# Fitting a helical minibinder to a hemerythrin-like protein

How can a small protein hold a surface that mixes charged groups with hydrocarbon? Nonpolar side chains gain from being buried, while charged ones pay for leaving water unless they find a partner. This site, on a hemerythrin-like domain-containing protein from Actinomycetes, has both kinds, spread over helices and neighboring loops.

Target sequence: MSTVDDITALILDDHAAFRRGFARLDDARDEQELLAIWEALALHLDIHAEAEEAILYPHLVKHGDDGEDETADAIGDHNKIRDAIAESKLHPVGSKPWWEAVGTARKENSEHLAEEEDEALPDFRRHASFDLRAELGQRWLTFYGEHKNGRDLPFRDKDPQGYVADHR

Starting binder, 82 residues: MSEEERRLYEILEKLFRIREALEDIIIKLFASGKGEKVVEMTDKVMDLYVAVLAAINKVKQLIEEARERARRESGGGEEEEQ

This is the structural model for those sequences.
């Protein structure tokens, strides 16, 4: 009897976790707590982006109604988020430029999640059988297990058009 | 809503609370530093987090199956309200 693991439900659960993570920053009591919350959240954001780029977006590029444009936009969004996370690491926690970088990540992530939830995920659902969603969900969970703490992931920016060309 | 469906929603709510607790534990482990023992504990808690995600997905599937069962049982003997 196979276990069904729906990748879209797992992605949406992560999206909710990110919203909770950014809200936790608002309630942090000191710089140690602020840094701990941000490091956990930033790592989760980076792993999530890599998982989408490894597992979801290849299917979207090949089969989505607007999959190439949706994916190119998503890669661009992921680059902006990754760049903001990297920028935050260059500044003292809680400093003005640190908050500017965290704020950029927050804004770009919020816009990206909304677009993905409204456009890319529905497009994926129109073309993906329940069996495929379960298969990709199992790959998603395996990816998280293999890359705990960010192991073996470079978190590098990708060229959106090059990514699409490579997965066409 | 069927009794089976209600019980499954209660289980799902508890799993969501467990996910949130594991997220908090991971944050606390990050606050504890980067020593080998702390990293080992973080890895174990991340394994639990992945298992909870899988459990949440399974319960969501069971809820949909319970809804389908309840719909068939309530709709099979009478015409649907228009």
């Amino acid at each position: 009897m196979s276990t069904v693991d729906d990748i879209t439900a797992l992605i949406l659960d992560d999206h909710a976790a990110f919203r909770r993570g950014f809200a936790r920053l608002d309630d942090a009591r000191d710089e140690q707590e602020l840094l701990a919350i941000w490091e956990a959240l930033a790592l989760h954001l980076d792993i999530h982006a890599e998982a989408e780029e490894a597992i979801l977006y290849p299917h979207l590029v090949k089969h989505g109604d607007d999959g190439e444009d949706e994916t190119a936009d998503a890669i661009g969004d992921h680059n902006k988020i990754r760049d903001a996370i990297a920028e935050s690491k260059l500044h003292p926690v809680g400093s003005k430029p640190w908050w500017e970088a965290v704020g950029t990540a927050r804004k770009e992530n919020s816009e990206h999640l909304a677009e993905e939830e409204d456009e890319a995920l529905p497009d994926f659902r129109r073309h993906a059988s329940f069996d495929l969603r379960a298969e990709l969900g199992q790959r998603w969970l395996t990816f998280y297990g293999e890359h705990k703490n960010g192991r073996d992931l470079p978190f590098r920016d990708k060229d959106p058009q090059g990514y699409v060309a490579d997965h066409r | 809503m069927s009794e089976e469906e209600r019980r499954l929603y209660e289980i799902l709510e508890k799993l969501f609370r467990i996910r949130e607790a594991l997220e908090d534990i991971i944050i606390k482990l990050f606050a504890s530093g980067k020593g080998e023992k702390v990293v080992e504990m973080t890895d174990k808690v991340m394994d639990l987090y992945v298992a909870v995600l899988a459990a949440i997905n399974k319960v969501k599937q069971l809820i949909e199956e319970a809804r389908e069962r309840a719909r068939r049982e309530s709709g099979g003997g009478e015409e649907e309200e228009q």

The structures and binding effects described here may be plausible, but all are computed rather than measured. Each design makes one swap in the binder's parent sequence, meaning the best design so far, and is compared with it.

## The helix 1 aromatic contact and the charges of helix 2

What does F30R do on the binder's first helix?

Result: The design is predicted to bind much more weakly, and the parent sequence stands. Binder Phe30 rests against target Ala40 and Leu43. The variant cannot be placed reliably on the target, but a charged arginine probably suits this nonpolar patch poorly.

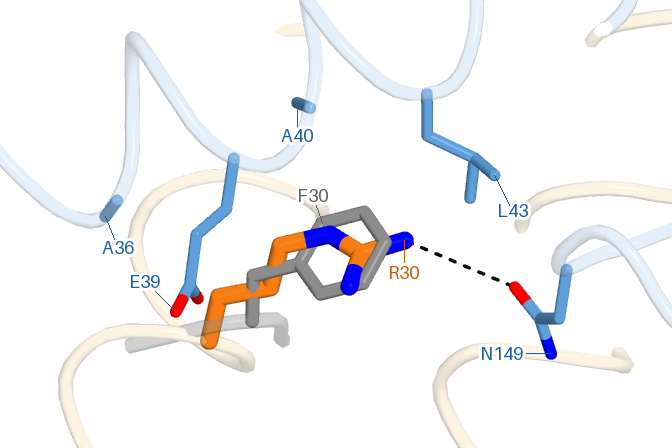
F30R, with the old side chain gray, the new one orange and target residues, including Ala40 and Leu43, blue. Dashes in these pictures mark polar contacts in a single prediction; the discussion ignores those that don't recur across predictions.

How does D47V fare on the second helix?

Result: It is far inferior by the score and is dropped. Binder Asp47 lies against target Lys148 and forms a salt bridge with it. Valine's contacts are uncertain, but it has no charge to offer the lysine, which may account for the loss.

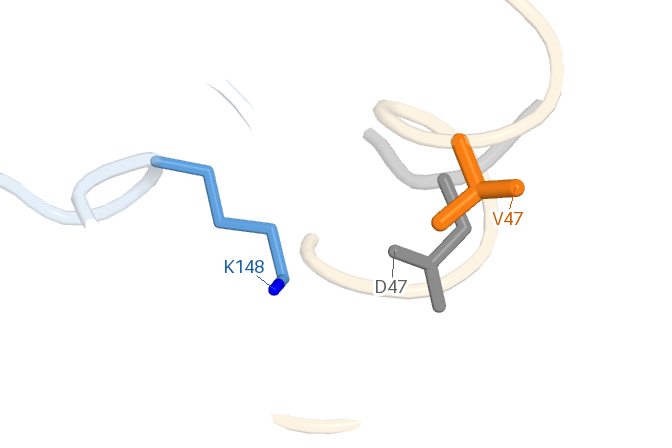
D47V beside target Lys148.

What happens with K60F, farther along that helix?

Result: The swap is expected to hurt and is not kept. Binder Lys60 pairs with the negative charge of target Asp13. No dependable arrangement emerges for the variant, so blaming the missing positive charge is an inference.

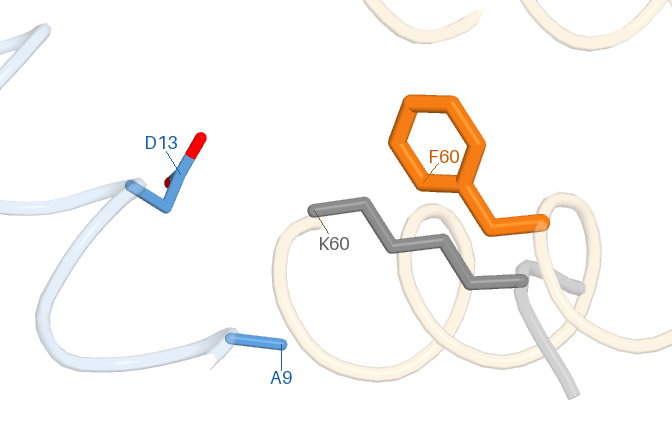
K60F with target Ala9 and Asp13.

What is the effect of M46S, also on helix 2?

Result: Weaker binding is predicted, so methionine stays. Binder Met46 packs against Lys148 and Asn149 in a target loop. Serine is short and polar and presumably covers less of that loop, though its placement is unresolved.

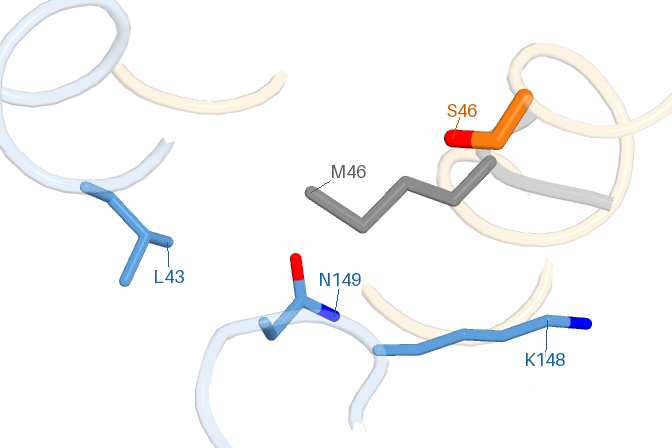
M46S near target Leu43, Lys148 and Asn149.

How does D43Q, about a turn away, compare?

Result: This design is far inferior by the score and is set aside. Binder Asp43 touches target Lys148 and forms a salt bridge with target Arg151. The variant's complex is too uncertain to read, but a neutral amide is plausibly a poorer partner for these basic residues.

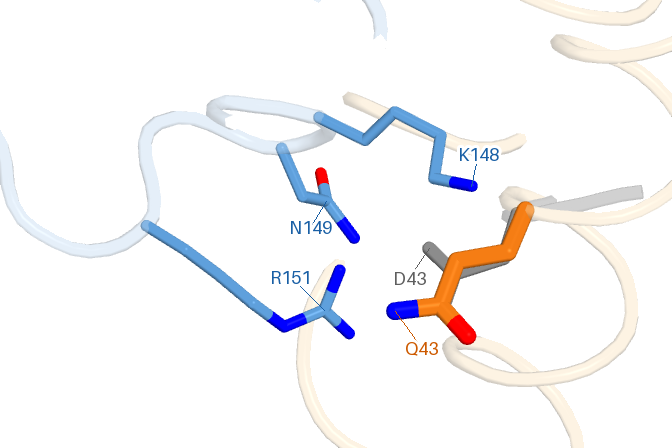
D43Q laid onto the parent sequence's pose, with target Lys148, Asn149 and Arg151.

## The target's arginine pair and Lys148 loop

What follows from E23D on helix 1?

Result: The swap is expected to hurt greatly, and glutamate remains. Binder Glu23 forms salt bridges with target Arg20 and Arg24. Aspartate keeps the charge but is one carbon shorter, so reach may be the issue, although there is no trustworthy model of this variant to check.

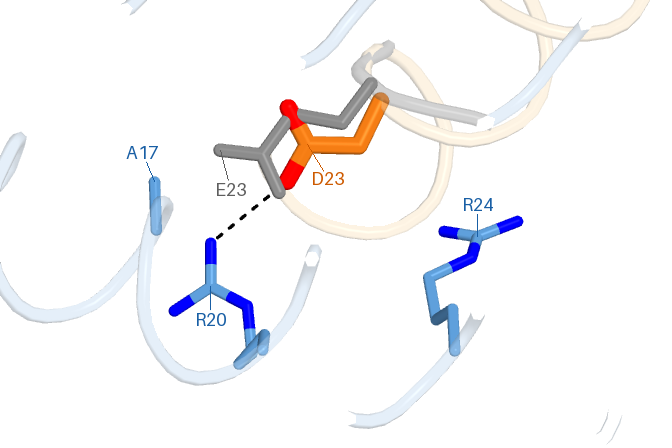
E23D facing target Ala17, Arg20 and Arg24.

What does D47S do?

Result: Much weaker binding is predicted, and the parent sequence is unchanged. Serine, unlike valine, can form hydrogen bonds, but neither can reproduce the salt bridge from binder Asp47 to target Lys148. Neither variant yields a reliable complex, yet together they suggest that the negative charge matters.

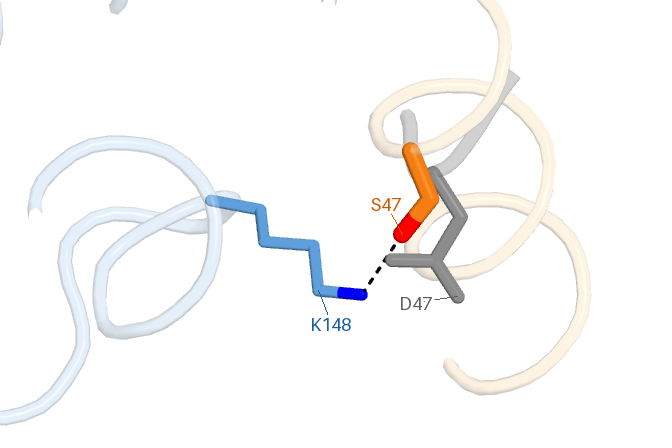
D47S next to target Lys148.

How does M46Q turn out?

Result: By the score it is inferior, and it is not carried forward. Glutamine is close to methionine in length but more polar. Where it would sit is unclear, but taken with serine it hints that packing against target Lys148 and Asn149 calls for nonpolar bulk.

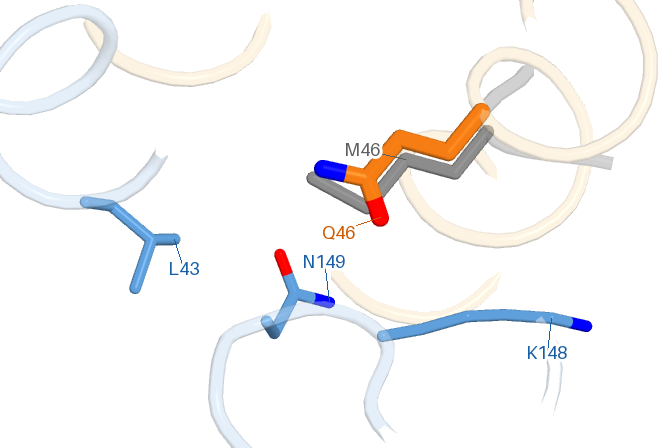
M46Q with target Leu43, Lys148 and Asn149.

## Around the target's Leu141 and Ala40

What comes of A54V on helix 2?

Result: The design is predicted to bind more weakly, so alanine is retained. Binder Ala54 only grazes target Asp5 and Leu141. Valine might crowd that space, and it favors helices less than alanine does, but no firm contacts are available to settle the cause.

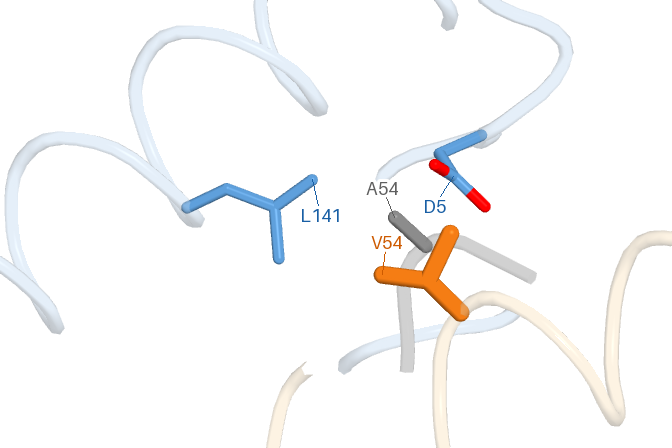
A54V near target Asp5 and Leu141.

Where does F30I rank?

Result: It is far inferior by the score and is discarded. Isoleucine is nonpolar, like the phenylalanine that meets target Ala40 and Leu43, so hydrophobicity alone seems insufficient. The broad, flat ring may be what fits, though the variant's binding geometry remains undetermined.

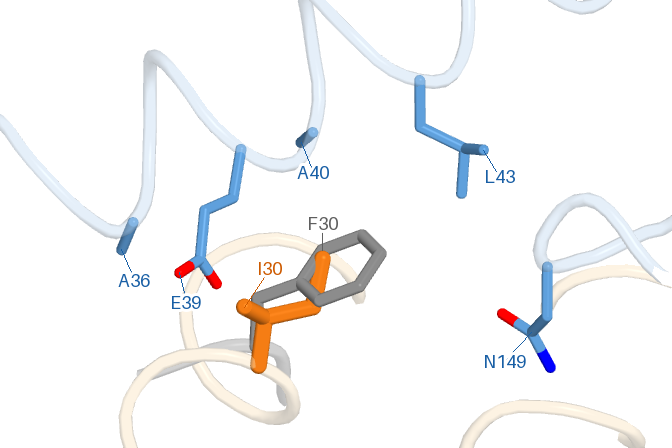
F30I among target Ala36, Glu39, Ala40 and Leu43.

## Charge pairs at the target's Asp13, Arg20 and Arg24

What does K60R change?

Result: The design is predicted to bind much more tightly and becomes the parent sequence. Arginine forms a salt bridge with target Asp13, just as lysine does. Elsewhere, binder Asp24 gains a salt bridge to target Arg24, while binder Phe30 loses its packing against target Leu43. Arginine's flat, charged tip may engage a carboxylate more fully, but the contacts alone do not explain so large a gain.

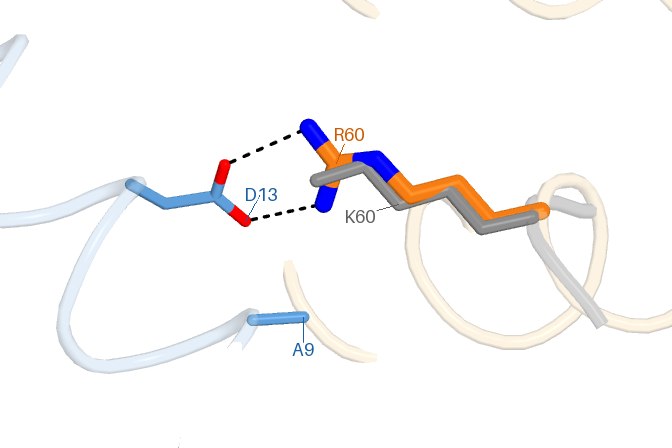
K60R beside target Ala9 and Asp13.

How does E23D behave with binder Arg60 in place?

Result: It is expected to hurt, and glutamate again stays. Binder Asp23 keeps the salt bridge to target Arg20 but lacks the one Glu23 makes to target Arg24, which supports the idea that length matters. Binder Phe30, Val50 and Leu53 gain packing against target Leu43, Tyr144 and Leu141, respectively, apparently without making up the difference.

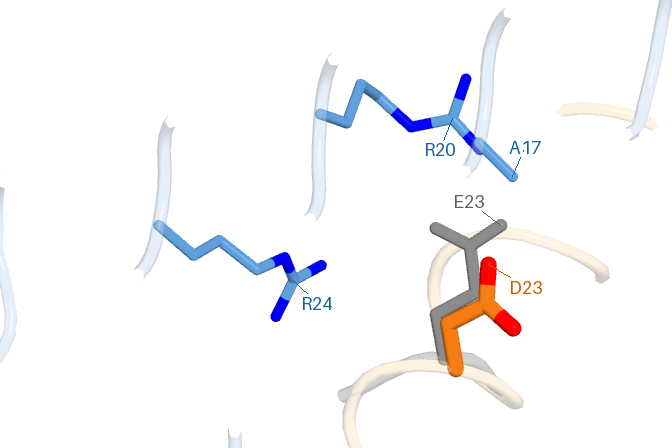
E23D with target Ala17, Arg20 and Arg24.

## Nonpolar contacts along both helices

What happens with L53M on helix 2?

Result: This design is superior by the score and takes over as the parent sequence. Binder Leu53 only skims target Leu10, Asp13 and Leu141, whereas Met53 settles against target Leu10, Leu141 and Tyr144. Its longer, unbranched chain probably adapts better to this nonpolar surface. Binder Phe30 also regains target Leu43, and binder Val50 meets target Tyr144.

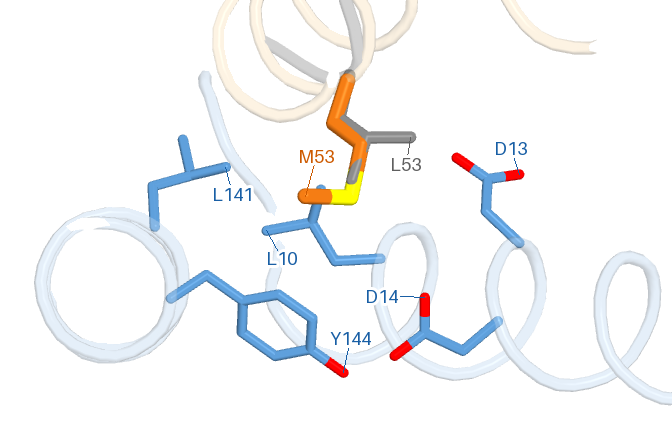
L53M among target Leu10, Asp13, Leu141 and Tyr144.

And V50I, one turn away?

Result: Predicted binding is about the same, so valine stays. Binder Val50 contacts target Leu141 and Tyr144, while Ile50 keeps only the tyrosine. Binder Asp43 gains a salt bridge to target Lys148, and binder Phe30 loses target Leu43. These shifts may simply cancel.

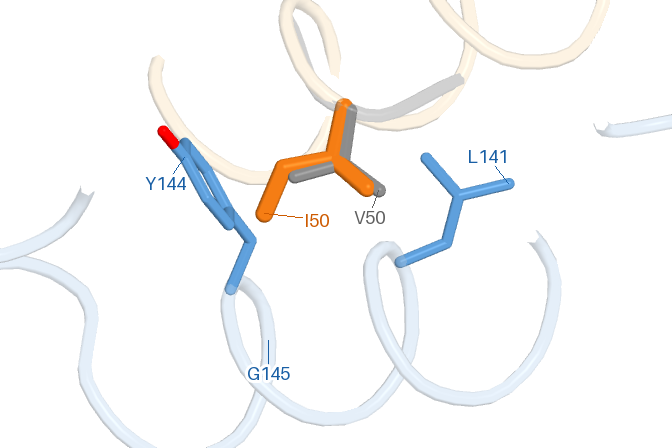
V50I near target Leu141, Tyr144 and Gly145.

What is the effect of I27G on helix 1?

Result: The swap is expected to hurt badly and is rejected. Binder Ile27 fits against target Arg24, Ala36 and Ile37, whereas glycine makes only faint contact with target Ala36 and Ala40. The salt bridges from binder Arg19 to target Asp13 and from binder Glu23 to target Arg24 disappear, as does the packing of binder Phe30 against target Ala36.

Binder Ala31 now meets target Ala36, and binder Asp43 hydrogen-bonds to target Asn149, but this seems small compensation. Glycine likely leaves a gap, and its flexibility may also loosen the helix.

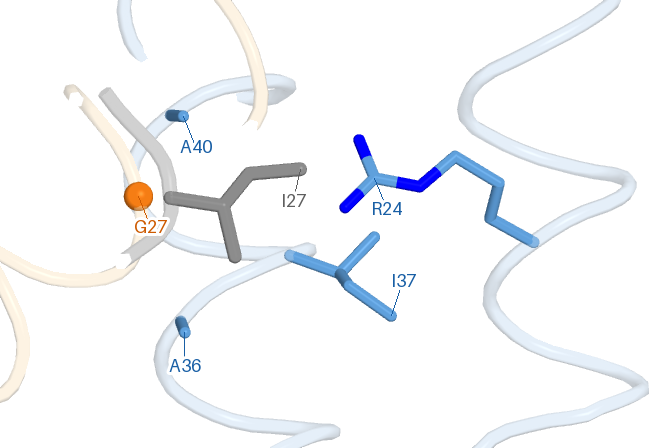
I27G with target Arg24, Ala36, Ile37 and Ala40.

## Near the two ends of the target chain

How does N57F fare on helix 2?

Result: Tighter binding is predicted, and the swap joins K60R and L53M in the parent sequence. Binder Asn57 touches target Asp5 and Leu10. Phe57 keeps those neighbors and extends to target Asp6, Gly137, Gln138 and Leu141, so the ring plausibly helps by filling space between the target's N-terminal region and a later helix.

Binder Tyr9 and Val50 gain contact with target Thr3 and Gly145, respectively, and binder Arg60 adds a hydrogen bond to the backbone of target Ser2. In exchange, binder Phe30, Asp43 and Gln61 lose their respective packing against target Leu43, Lys148 and Val4.

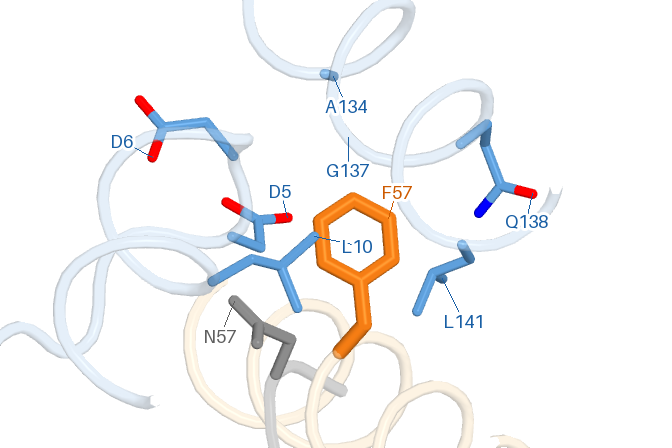
N57F among target Asp5, Asp6, Leu10, Gly137, Gln138 and Leu141.

What does R60L do in this setting?

Result: The design is far inferior by the score, so arginine is kept. Binder Arg60 forms the salt bridge with target Asp13, hydrogen-bonds to the backbone of target Ser2 and lies along target Thr3, Asp5 and Ala9. Leucine merely brushes target Asp5 and Ala9, and its side chain can make neither polar bond, a likely reason for the drop. Binder Tyr9 and Tyr49 also lose their packing against target Thr3 and His44, and binder Arg19 loses a salt bridge to target Asp14.

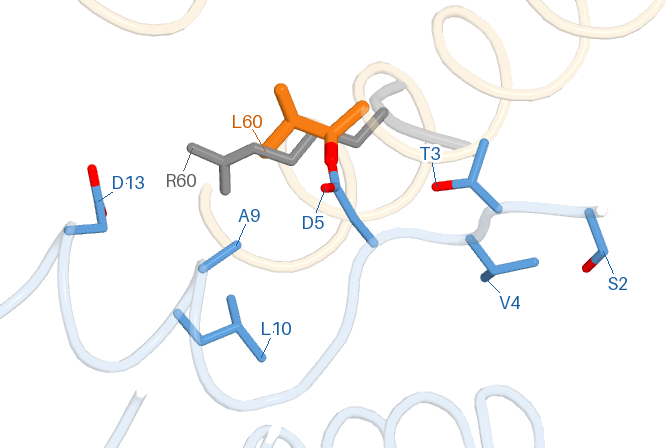
R60L with target Ser2, Thr3, Asp5, Ala9 and Asp13.

How does M46F compare?

Result: The swap is expected to make little difference, and methionine remains. Both side chains lie against target Lys148 and Asn149. Alongside the serine and glutamine designs, this suggests that the position needs a sizable nonpolar group but tolerates different shapes.

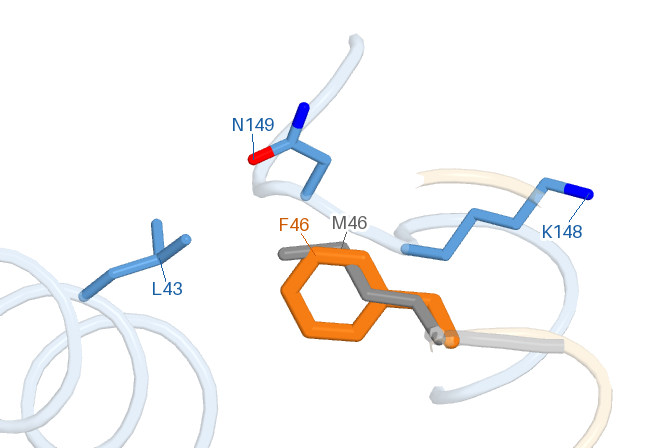
M46F beside target Leu43, Lys148 and Asn149.

## The whole interface

The best design of the series carries L53M, N57F and K60R. It is predicted to bind much more tightly than the starting binder, and its interface is modelled with confidence.

Final sequence: MSEEERRLYEILEKLFRIREALEDIIIKLFASGKGEKVVEMTDKVMDLYVAVMAAIFKVRQLIEEARERARRESGGGEEEEQ

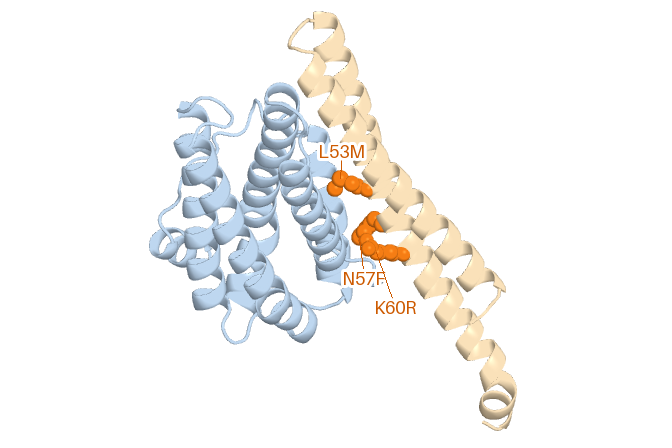
The final complex, with the target pale blue, the binder pale orange and the side chains that differ from the start as orange spheres.

What does this target want from a binder?

On binder helix 2, the predictions favor arginine at position 60, where it pairs with target Asp13 and reaches the target's N-terminal backbone. Lysine, despite its charge, ranks far lower. Nearby, they favor Met53 and Phe57, nonpolar side chains that together cover target Leu10, Leu141 and Tyr144. Toward target Lys148 and Arg151, they prefer aspartate at binder positions 43 and 47, although both are tested only in the starting sequence and Asp43 is not among the final contacts. Binder position 46 accepts methionine or phenylalanine, and position 50 valine or isoleucine.

On binder helix 1, the predictions favor Glu23, long enough to engage target Arg20 and Arg24, the nonpolar bulk of Ile27 against target Ala36 and Ile37, and the ring of Phe30 over target Ala40.

The binder changes they disfavor are neutralizing positions 43, 47 or 60, shortening Glu23, reducing Ile27 to glycine, trading Phe30 for arginine or isoleucine, making position 46 polar, and enlarging Ala54 to valine.